Client: The target is the ATP-dependent Clp protease adapter protein ClpS, from Pseudomonadota: MHAPSQIRLTFNQDHPEPHEHEDEGAGLAVQESKPVLQPPPLYKVVLFNDDYTPMDFVVEVLEVFFNMDREKATKIMLTVHTQGKAVCGLFTRDVAETKAMQVNQYARESQHPLLCEIEKDS

The starting nanobody, numbered sequentially like the target, is: QVQLQESGGGLVQAGGSLRLSCTTSGFISSIKVVSWFRQAPGEEREFVGRILIRSGSTRYADSVKGRFTISRDNAKNTFYLQMNSLKTEDTAVYYCAALDPDDAKYYWGQGTQVTVSS

Computed backbone of the complex, before any changes:
């Protein structure tokens, strides 16, 4: 993949920031894909709208897997419905992958096509 | 670790009723959903219904909606599946399962057989 992943991080979340050490040779802290000087990357967990999953099931998923109260879960569900998708949380990669897998498995067991994916937080 | 045990299965005539129990023990505070599933011989496991621990809200598969009811007795850490108007196609092993979203898995009971005779 082209390496925005190694890269310059954005300040969307609680990244300390500096960005940018171009110094692959400095021998500083090592990250997996760029061994120099990047804060740990975070990933958004995103739910996508579809025409078949009931709205109250989306609220349930948000309460169960993202620890939202009903008011917040309802607002995020409405965002999914009106905007086509919504960010449900921001996590390290391993946690975000686990959350997305859990949500997708739960939806399929409940016979709903709800889709949850992760995106690197720019 | 959560442990689950089903009971109350048996033989019942079509049109009859039966109540299954799922008794839970161990660390339940992280469990957020208790679900019932069933599996007939040669079939895939089928979702029956679930109850959310926090709210008590229930949801049911279309095949059982209006006939089955899930409830909880908080004092006994017991969940019930009340099955009314039973049909021969309800014959299956019934399982309760508890979901801890932090462990990324269900905890399963051993199952209880329900047989509905015509």
């Amino acid at each position: 993949m082209h390496a925005p992943s190694q890269i310059r991080l954005t300040f969307n979340q609680d990244h300390p920031e500096p960005h940018e050490h171009e110094d692959e040779g400095a021998g500083l802290a090592v990250q997996e894909s760029k061994p120099v000087l990047q804060p740990p990357p975070l990933y958004k967990v995103v739910l996508f709208n579809d025409d078949y999953t009931p709205m109250d099931f989306v609220v349930e998923v948000l309460e169960v897997f993202f620890n939202m109260d009903r008011e917040k879960a309802t607002k995020i569900m409405l965002t999914v419905h009106t905007q086509g998708k919504a960010v449900c949380g921001l996590f390290t990669r391993d946690v975000a992958e686990t959350k997305a897998m859990q949500v997708n498995q739960y939806a399929r067991e409940s016979q709903h096509p709800l889709l949850c994916e992760i995106e690197k937080d720019s | 670790q959560v442990q689950l045990q089903e009971s109350g299965g048996g033989l019942v005539q079509a049109g009859g009723s039966l109540r299954l129990s799922c008794t839970t023990s161990g660390f339940i505070s992280s469990i957020k959903v208790v679900s019932w599933f069933r599996q007939a011989p040669g079939e895939e496991r089928e979702f029956v219904g679930r109850i959310l621990i926090r709210s008590g809200s229930t949801r049911y598969a279309d095949s059982v909606k209006g006939r089955f009811t899930i409830s909880r007795d908080n004092a006994k850490n017991t969940f019930y599946l009340q099955m009314n108007s039973l049909k021969t196609e309800d014959t299956a092993v019934y399982y309760c399962a508890a979901l801890d979203p932090d462990d990324a898995k269900y905890y399963w009971g051993q199952g209880t057989q329900v047989t509905v005779s015509s």

Consultant: All structures and outcomes here are model predictions, untested by experiment.

Client: Is L99N a gain-of-affinity mutation?

Consultant: No, it sharply reduces predicted affinity. Leu99 in the binder's CDR3 rests against the target's Phe65 and Tyr106. With asparagine, no reliable binding pose emerges, probably because a polar amide suits that aromatic patch poorly.

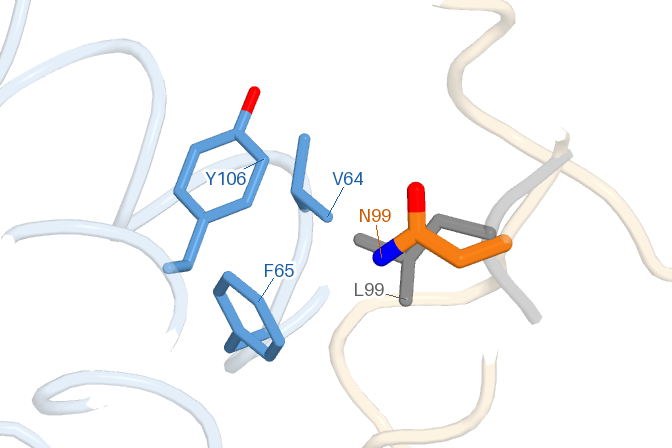
L99N overlaid on the baseline pose, with the old side chain gray, the new orange, and target Val64, Phe65 and Tyr106 blue. Here and below, any dashes link polar atoms that lie close in one sampled model; a bond that most other predictions lack is treated as absent in the text.

Client: True or false: S30G+L52Q makes the nanobody a weaker binder.

Consultant: False, it is predicted to bind more strongly and becomes the baseline. In CDR2, Leu52 touches only target Glu60, while Gln52 also reaches Val64 and hydrogen-bonds to Glu63. Position 30 in CDR1 makes no lasting contact either way. Binder Arg50 trades packing against target Glu60 for contacts with Tyr106 and Ser110, and binder Lys32 lets go of target Val64.

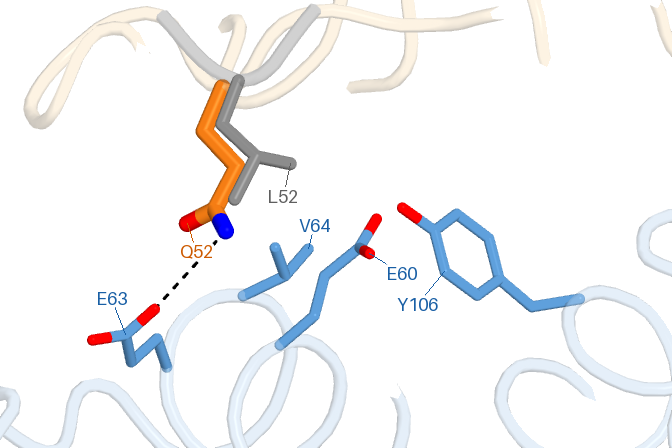
L52Q beside target Glu60, Glu63, Val64 and Tyr106.

Client: How would binding shift if the binder took on Q52S+R59F?

Consultant: It is predicted to weaken greatly. Arg59 in CDR2 forms salt bridges with target Asp56 and Glu60 and lies against Phe57, whereas phenylalanine only grazes His112. The short Ser52 hardly reaches target Glu60. Either loss could be responsible.

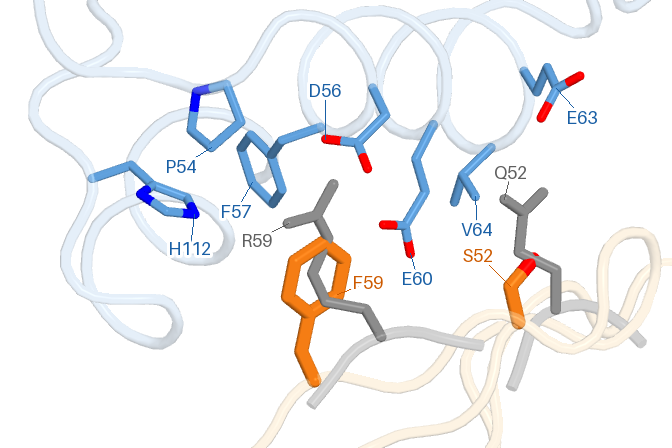
Q52S+R59F with target Asp56, Phe57, Glu60, Glu63 and His112.

Client: Is the Q52Y variant going to bind worse?

Consultant: Yes, far worse in the predictions, with no dependable pose. A rigid ring may be too bulky where glutamine fits among target Glu60, Glu63 and Val64.

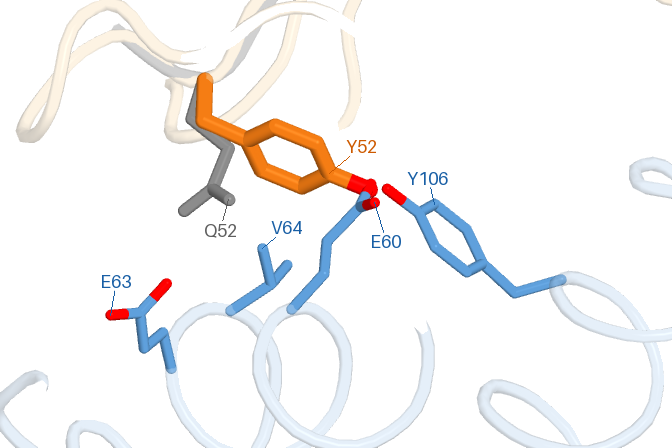
Q52Y overlaid on the baseline pose near target Glu60, Glu63 and Val64.

Client: Does P101Q+Y106R improve recognition of the target?

Consultant: No, predicted recognition worsens greatly. In CDR3, Pro101 touches target Phe65 and hydrogen-bonds through its backbone to Gln102, while Gln101 holds no stable contact. Binder position 106 exchanges a hydrogen bond to target Glu109 for a salt bridge, and binder Arg59 loses target Phe57 and Glu60. This pair alone cannot apportion the damage.

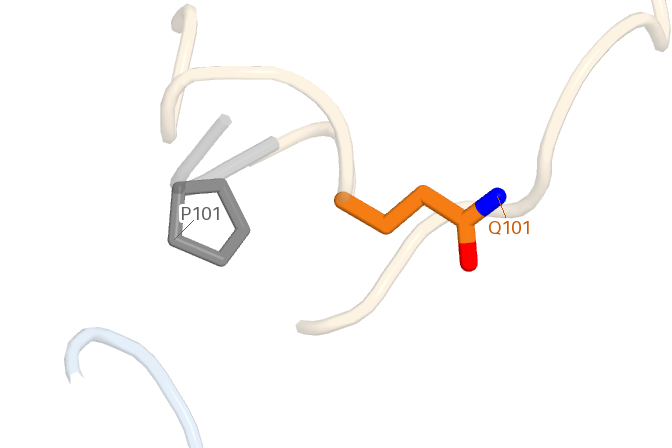
P101Q, with the baseline binder overlaid on the variant's pose.

Client: Is the reversion Q52L a gain-of-affinity mutation?

Consultant: No, it reduces computed affinity. Leucine keeps target Glu60 but loses Glu63 and Val64. Binder Lys32 regains target Val64, while binder Arg50 loses its packing on target Tyr106 and its bond to Ser110. Since Gly30 stays, glutamine itself appears to help, plausibly because its amide suits this acidic surface.

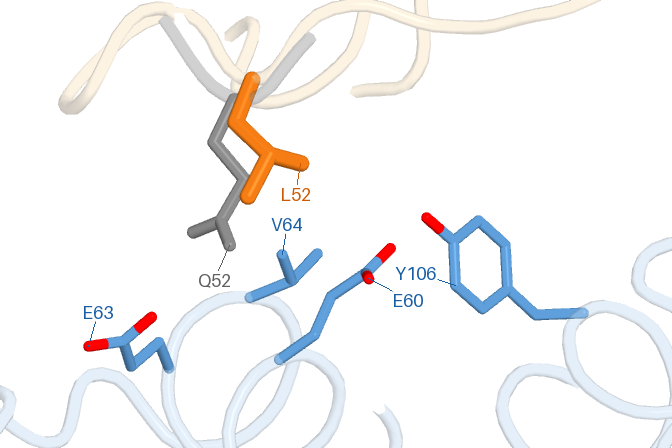
Q52L beside target Glu60, Glu63, Val64 and Tyr106.

Client: True or false: K32Q+L99G weakens binding.

Consultant: True, modelled binding becomes much weaker, with no convincing pose. Lys32 in CDR1 normally hydrogen-bonds to target Asn67, and glycine removes the side chain covering target Phe65 and Tyr106. The earlier L99N result makes position 99 a suspect, but K32Q may contribute.

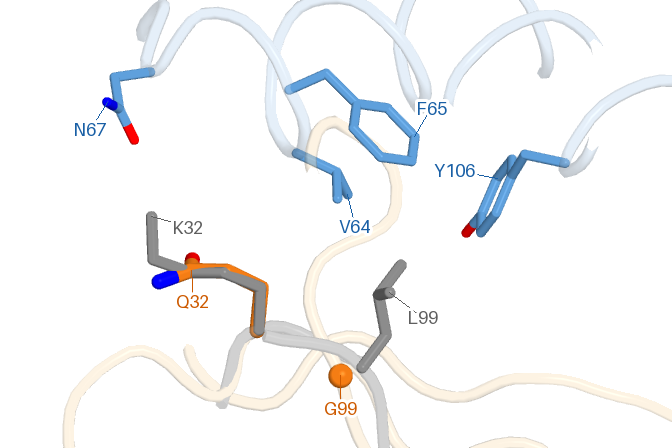
K32Q+L99G overlaid on the baseline pose near target Val64, Phe65, Asn67 and Tyr106.

Client: How would binding shift with R59L?

Consultant: It is expected to weaken greatly. Leucine touches target Ser110 but gives up Phe57 and the salt bridges to Asp56 and Glu60. A new bond from binder Arg54 to the backbone of target Met68 does not compensate, suggesting that positive charge at 59 matters.

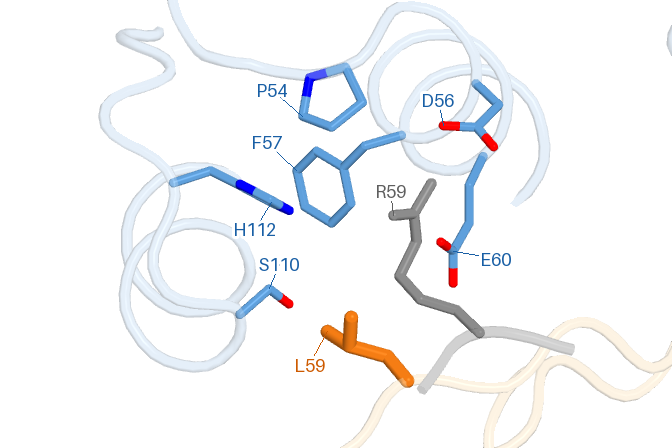
R59L with target Asp56, Phe57, Glu60 and Ser110.

Client: Is the L99V variant going to bind worse?

Consultant: Yes, far worse by prediction, and without a reliable pose. Valine is still hydrophobic, but it is shorter and branches nearer the backbone, so it may not reach target Phe65 and Tyr106 as leucine does.

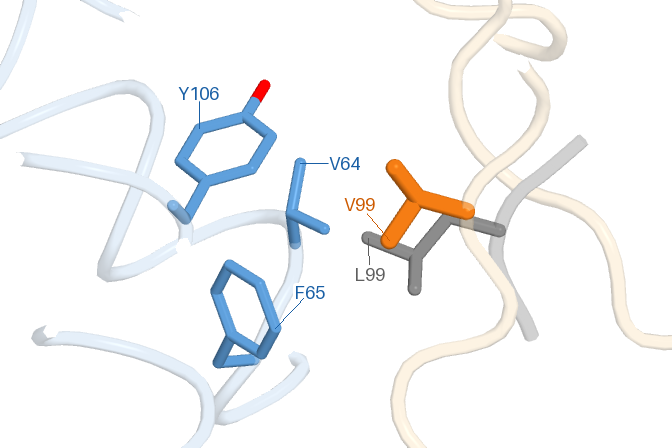
L99V beside target Val64, Phe65 and Tyr106.

Client: Does Y106F in the binder improve recognition?

Consultant: No, computed recognition worsens severely, and no trustworthy pose remains. The binder's Tyr106 lies against target Glu109 and hydrogen-bonds to it. Phenylalanine lacks only the hydroxyl, which points to that polar link as important.

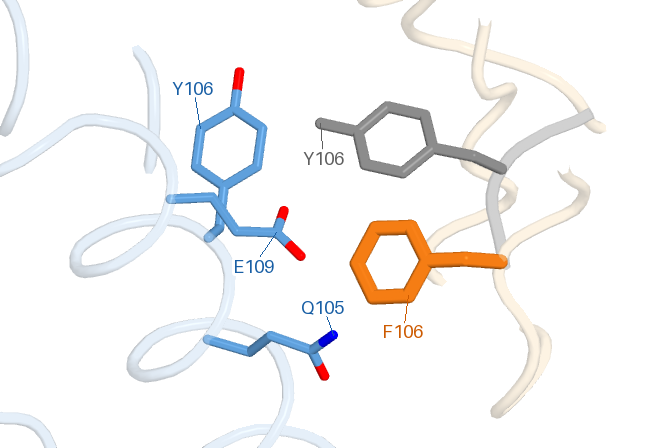
Binder Y106F near target Gln105, Tyr106 and Glu109.

Client: Is L99Y a gain-of-affinity mutation?

Consultant: No, predicted affinity drops steeply, and the binder finds no settled placement. Tyrosine may crowd target Phe65 and Tyr106. With smaller, polar and larger replacements all faring badly, this patch seems to need leucine's shape as well as its hydrophobicity.

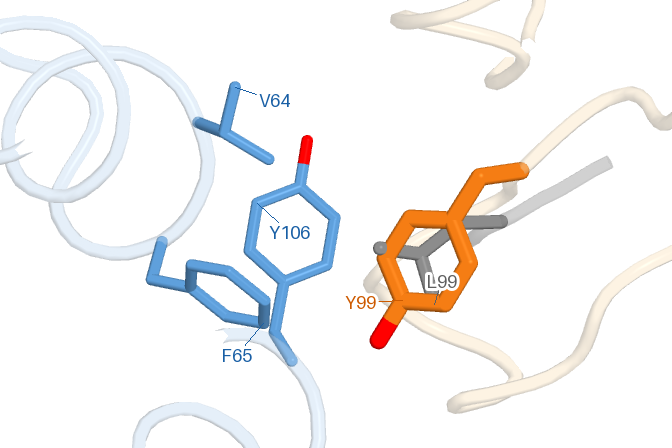
L99Y beside target Val64, Phe65 and Tyr106.

Client: True or false: R50Y+D100S weakens binding.

Consultant: True, predicted binding is far weaker, with no credible pose. In the baseline, Arg50 of CDR2 pairs with target Glu60 and hydrogen-bonds to target Tyr106 and Ser110, while Asp100 of CDR3 merely brushes target Gln102. The ring might clash, or Asp100 might support the loop, but these effects cannot be separated.

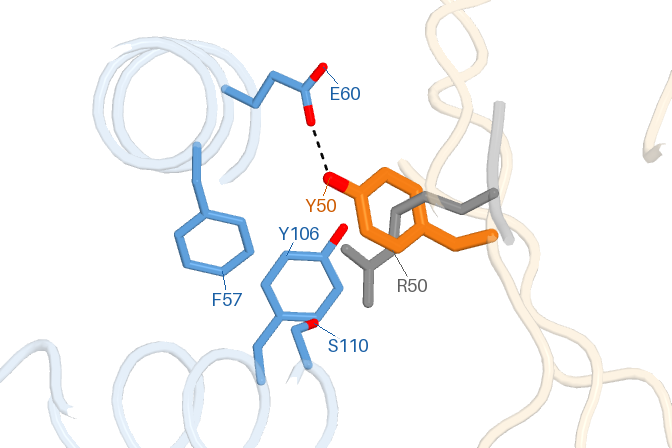
R50Y with target Phe57, Glu60, Tyr106 and Ser110.

Client: How would binding shift with R59H+P101L?

Consultant: It would likely weaken greatly, and no reliable complex is predicted. Histidine is shorter than arginine and mostly neutral, so it probably cannot bridge target Asp56 and Glu60. Replacing proline may also disturb the loop beside target Phe65 and Gln102.

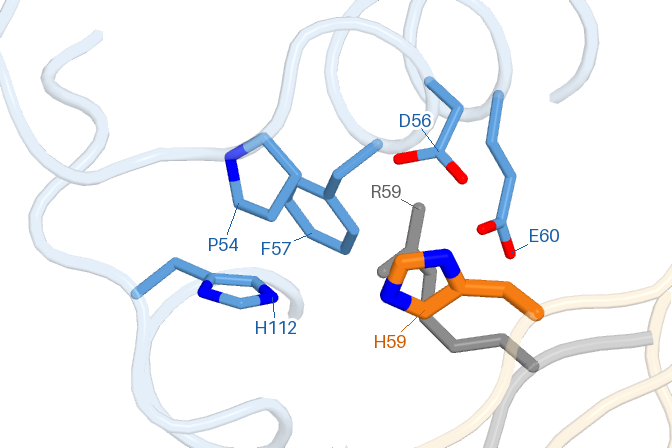
R59H near target Asp56, Phe57 and Glu60.

Client: Is the A104L variant going to bind worse?

Consultant: Yes, much worse as modelled. Ala104 in CDR3 sits against target Gln102. Leucine reaches target Val95, Thr98 and Lys99 and makes a backbone bond to Gln102, but binder Pro101 loses its own bond to that residue. The extra bulk may displace the loop, so added contacts need not help.

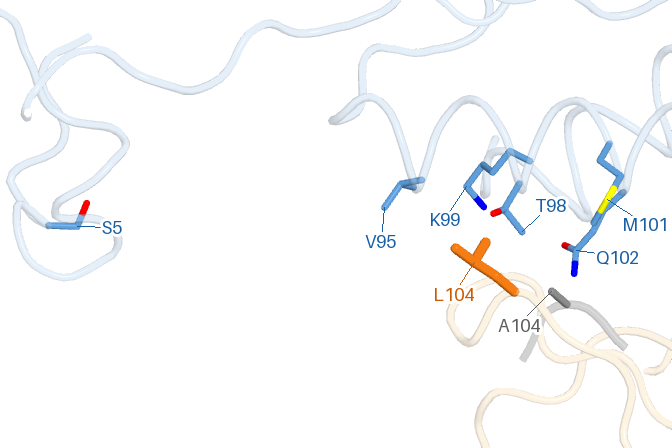
A104L with target Val95, Thr98, Lys99 and Gln102.

Client: Does Y106R alone improve recognition?

Consultant: Yes, predicted recognition improves, and this becomes the baseline. Arginine replaces tyrosine's hydrogen bond and packing at target Glu109 with a salt bridge, probably a better match for the carboxylate. The backbone of binder Asp103 also gains a bond to target Gln102. This implicates P101Q in the earlier P101Q+Y106R loss.

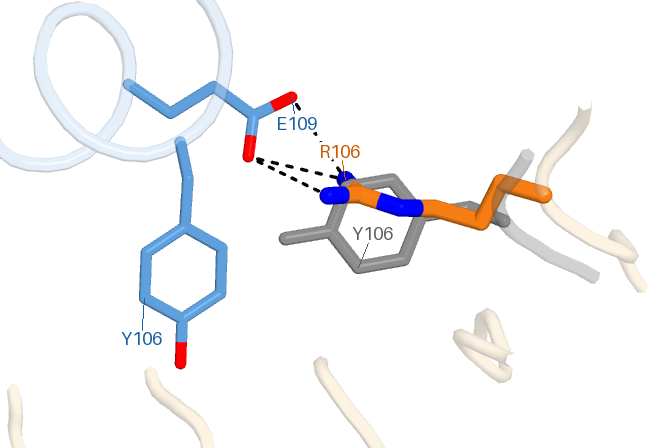
Binder Y106R beside target Tyr106 and Glu109.

Client: Is D103L a gain-of-affinity mutation?

Consultant: Yes, computed affinity improves, and the mutation joins the baseline. This CDR3 position loses its backbone bond to target Gln102 and keeps no persistent contact, while binder Ala104 settles against that glutamine. The contacts do not readily explain the gain.

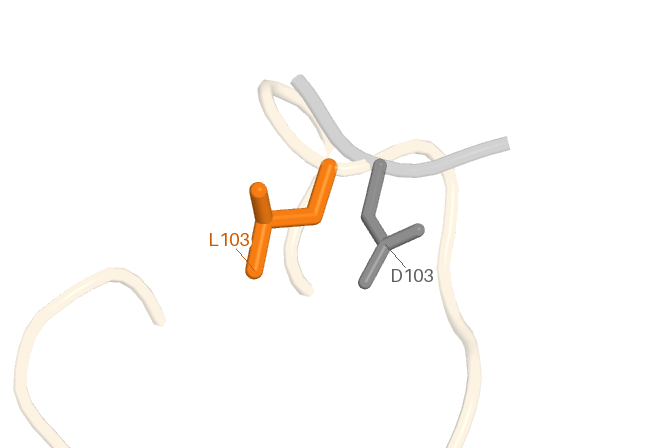
D103L on the binder.

Client: True or false: P101L+A104N weakens binding.

Consultant: True, it is predicted to become far weaker. Leu101 still touches target Val64 and Phe65 but loses the backbone bond to Gln102. Asn104 hydrogen-bonds to that glutamine and touches target Thr98. Binder Lys32 loses target Asn67, and binder Asp102 loses a salt bridge to target Lys99. Either larger side chain might be shifting the loop.

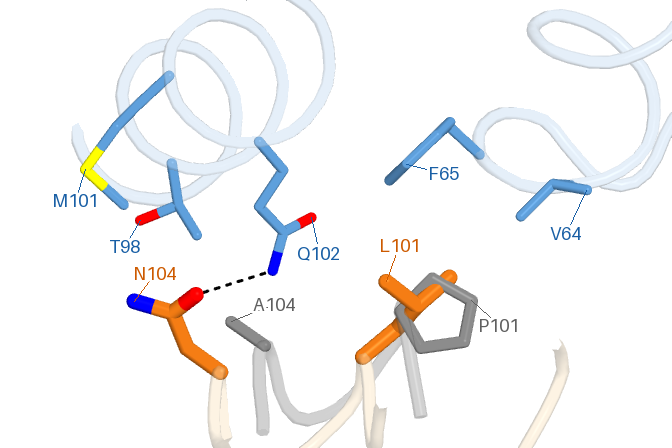
P101L+A104N with target Val64, Phe65, Thr98 and Gln102.

Client: How would binding shift with P101S?

Consultant: Predicted binding hardly shifts, so the baseline keeps proline. Serine preserves the contacts with target Val64, Phe65 and Gln102 and adds a hydrogen bond to Val64's backbone. Small size may matter more here than proline's ring.

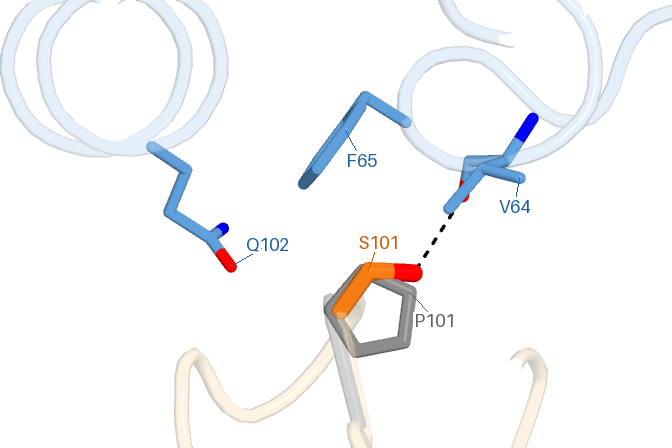
P101S beside target Val64, Phe65 and Gln102.

Client: Is the R50L variant going to bind worse?

Consultant: No, about equally by prediction, and Arg50 stays. Leucine rests on target Glu60 without arginine's salt bridge or its bonds to target Tyr106 and Ser110. Binder Arg59 picks up Ser110 and packs against Glu60, perhaps compensating, though it loses its bridge to target Asp56, and binder Gln52 leaves Glu60. Charge at 50 therefore seems dispensable here.

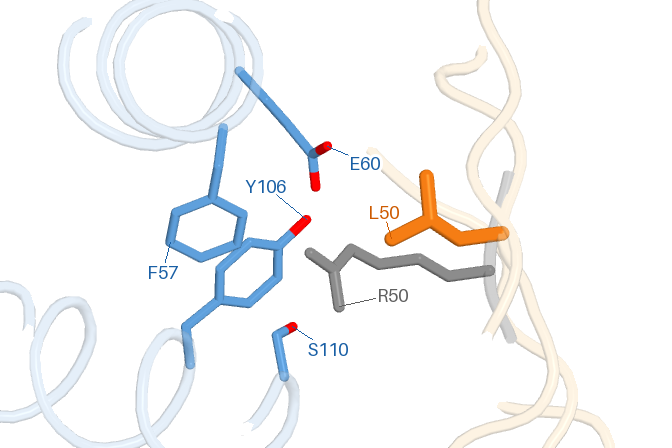
R50L with target Phe57, Glu60, Tyr106 and Ser110.

Client: Which design is best overall?

Consultant: The one carrying S30G+L52Q+D103L+Y106R, predicted to bind far better than the start, with a confidently modelled interface: QVQLQESGGGLVQAGGSLRLSCTTSGFISGIKVVSWFRQAPGEEREFVGRIQIRSGSTRYADSVKGRFTISRDNAKNTFYLQMNSLKTEDTAVYYCAALDPDLAKRYWGQGTQVTVSS

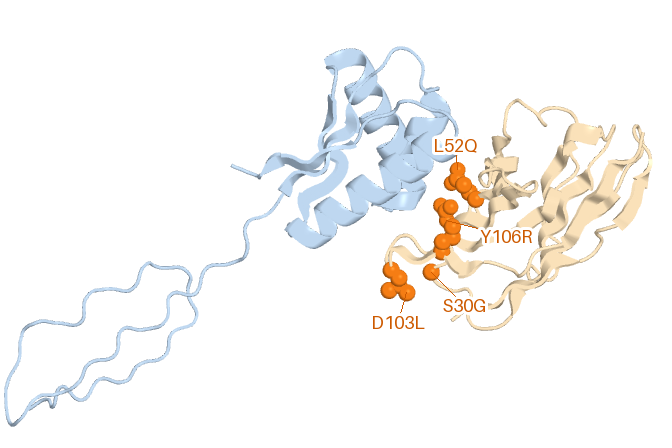
The final complex, with the target pale blue, the binder pale orange and the side chains changed from the start as orange spheres.

Client: What does this target want from a binder?

Consultant: The predictions favor a closely fitted hydrophobic contact flanked by charged and polar partners. Binder Leu99 covers target Phe65 and Tyr106. For the target's acidic residues, they favor arginine at 59 facing Asp56 and Glu60, arginine at 106 facing Glu109, and glutamine at 52 beside Glu60 and Val64.

In CDR3 they favor compact residues near target Gln102: proline or serine at 101, and alanine at 104. Binder Lys32 and Asp102 add links to target Asn67 and Lys99, respectively. Position 50 accepts arginine or leucine, and leucine outperforms aspartate at 103 for unclear reasons.

They argue against replacing Leu99, removing the charge at 59, putting leucine or tyrosine at 52, adding bulk at 101 or 104, and leaving target Glu109 without a polar partner.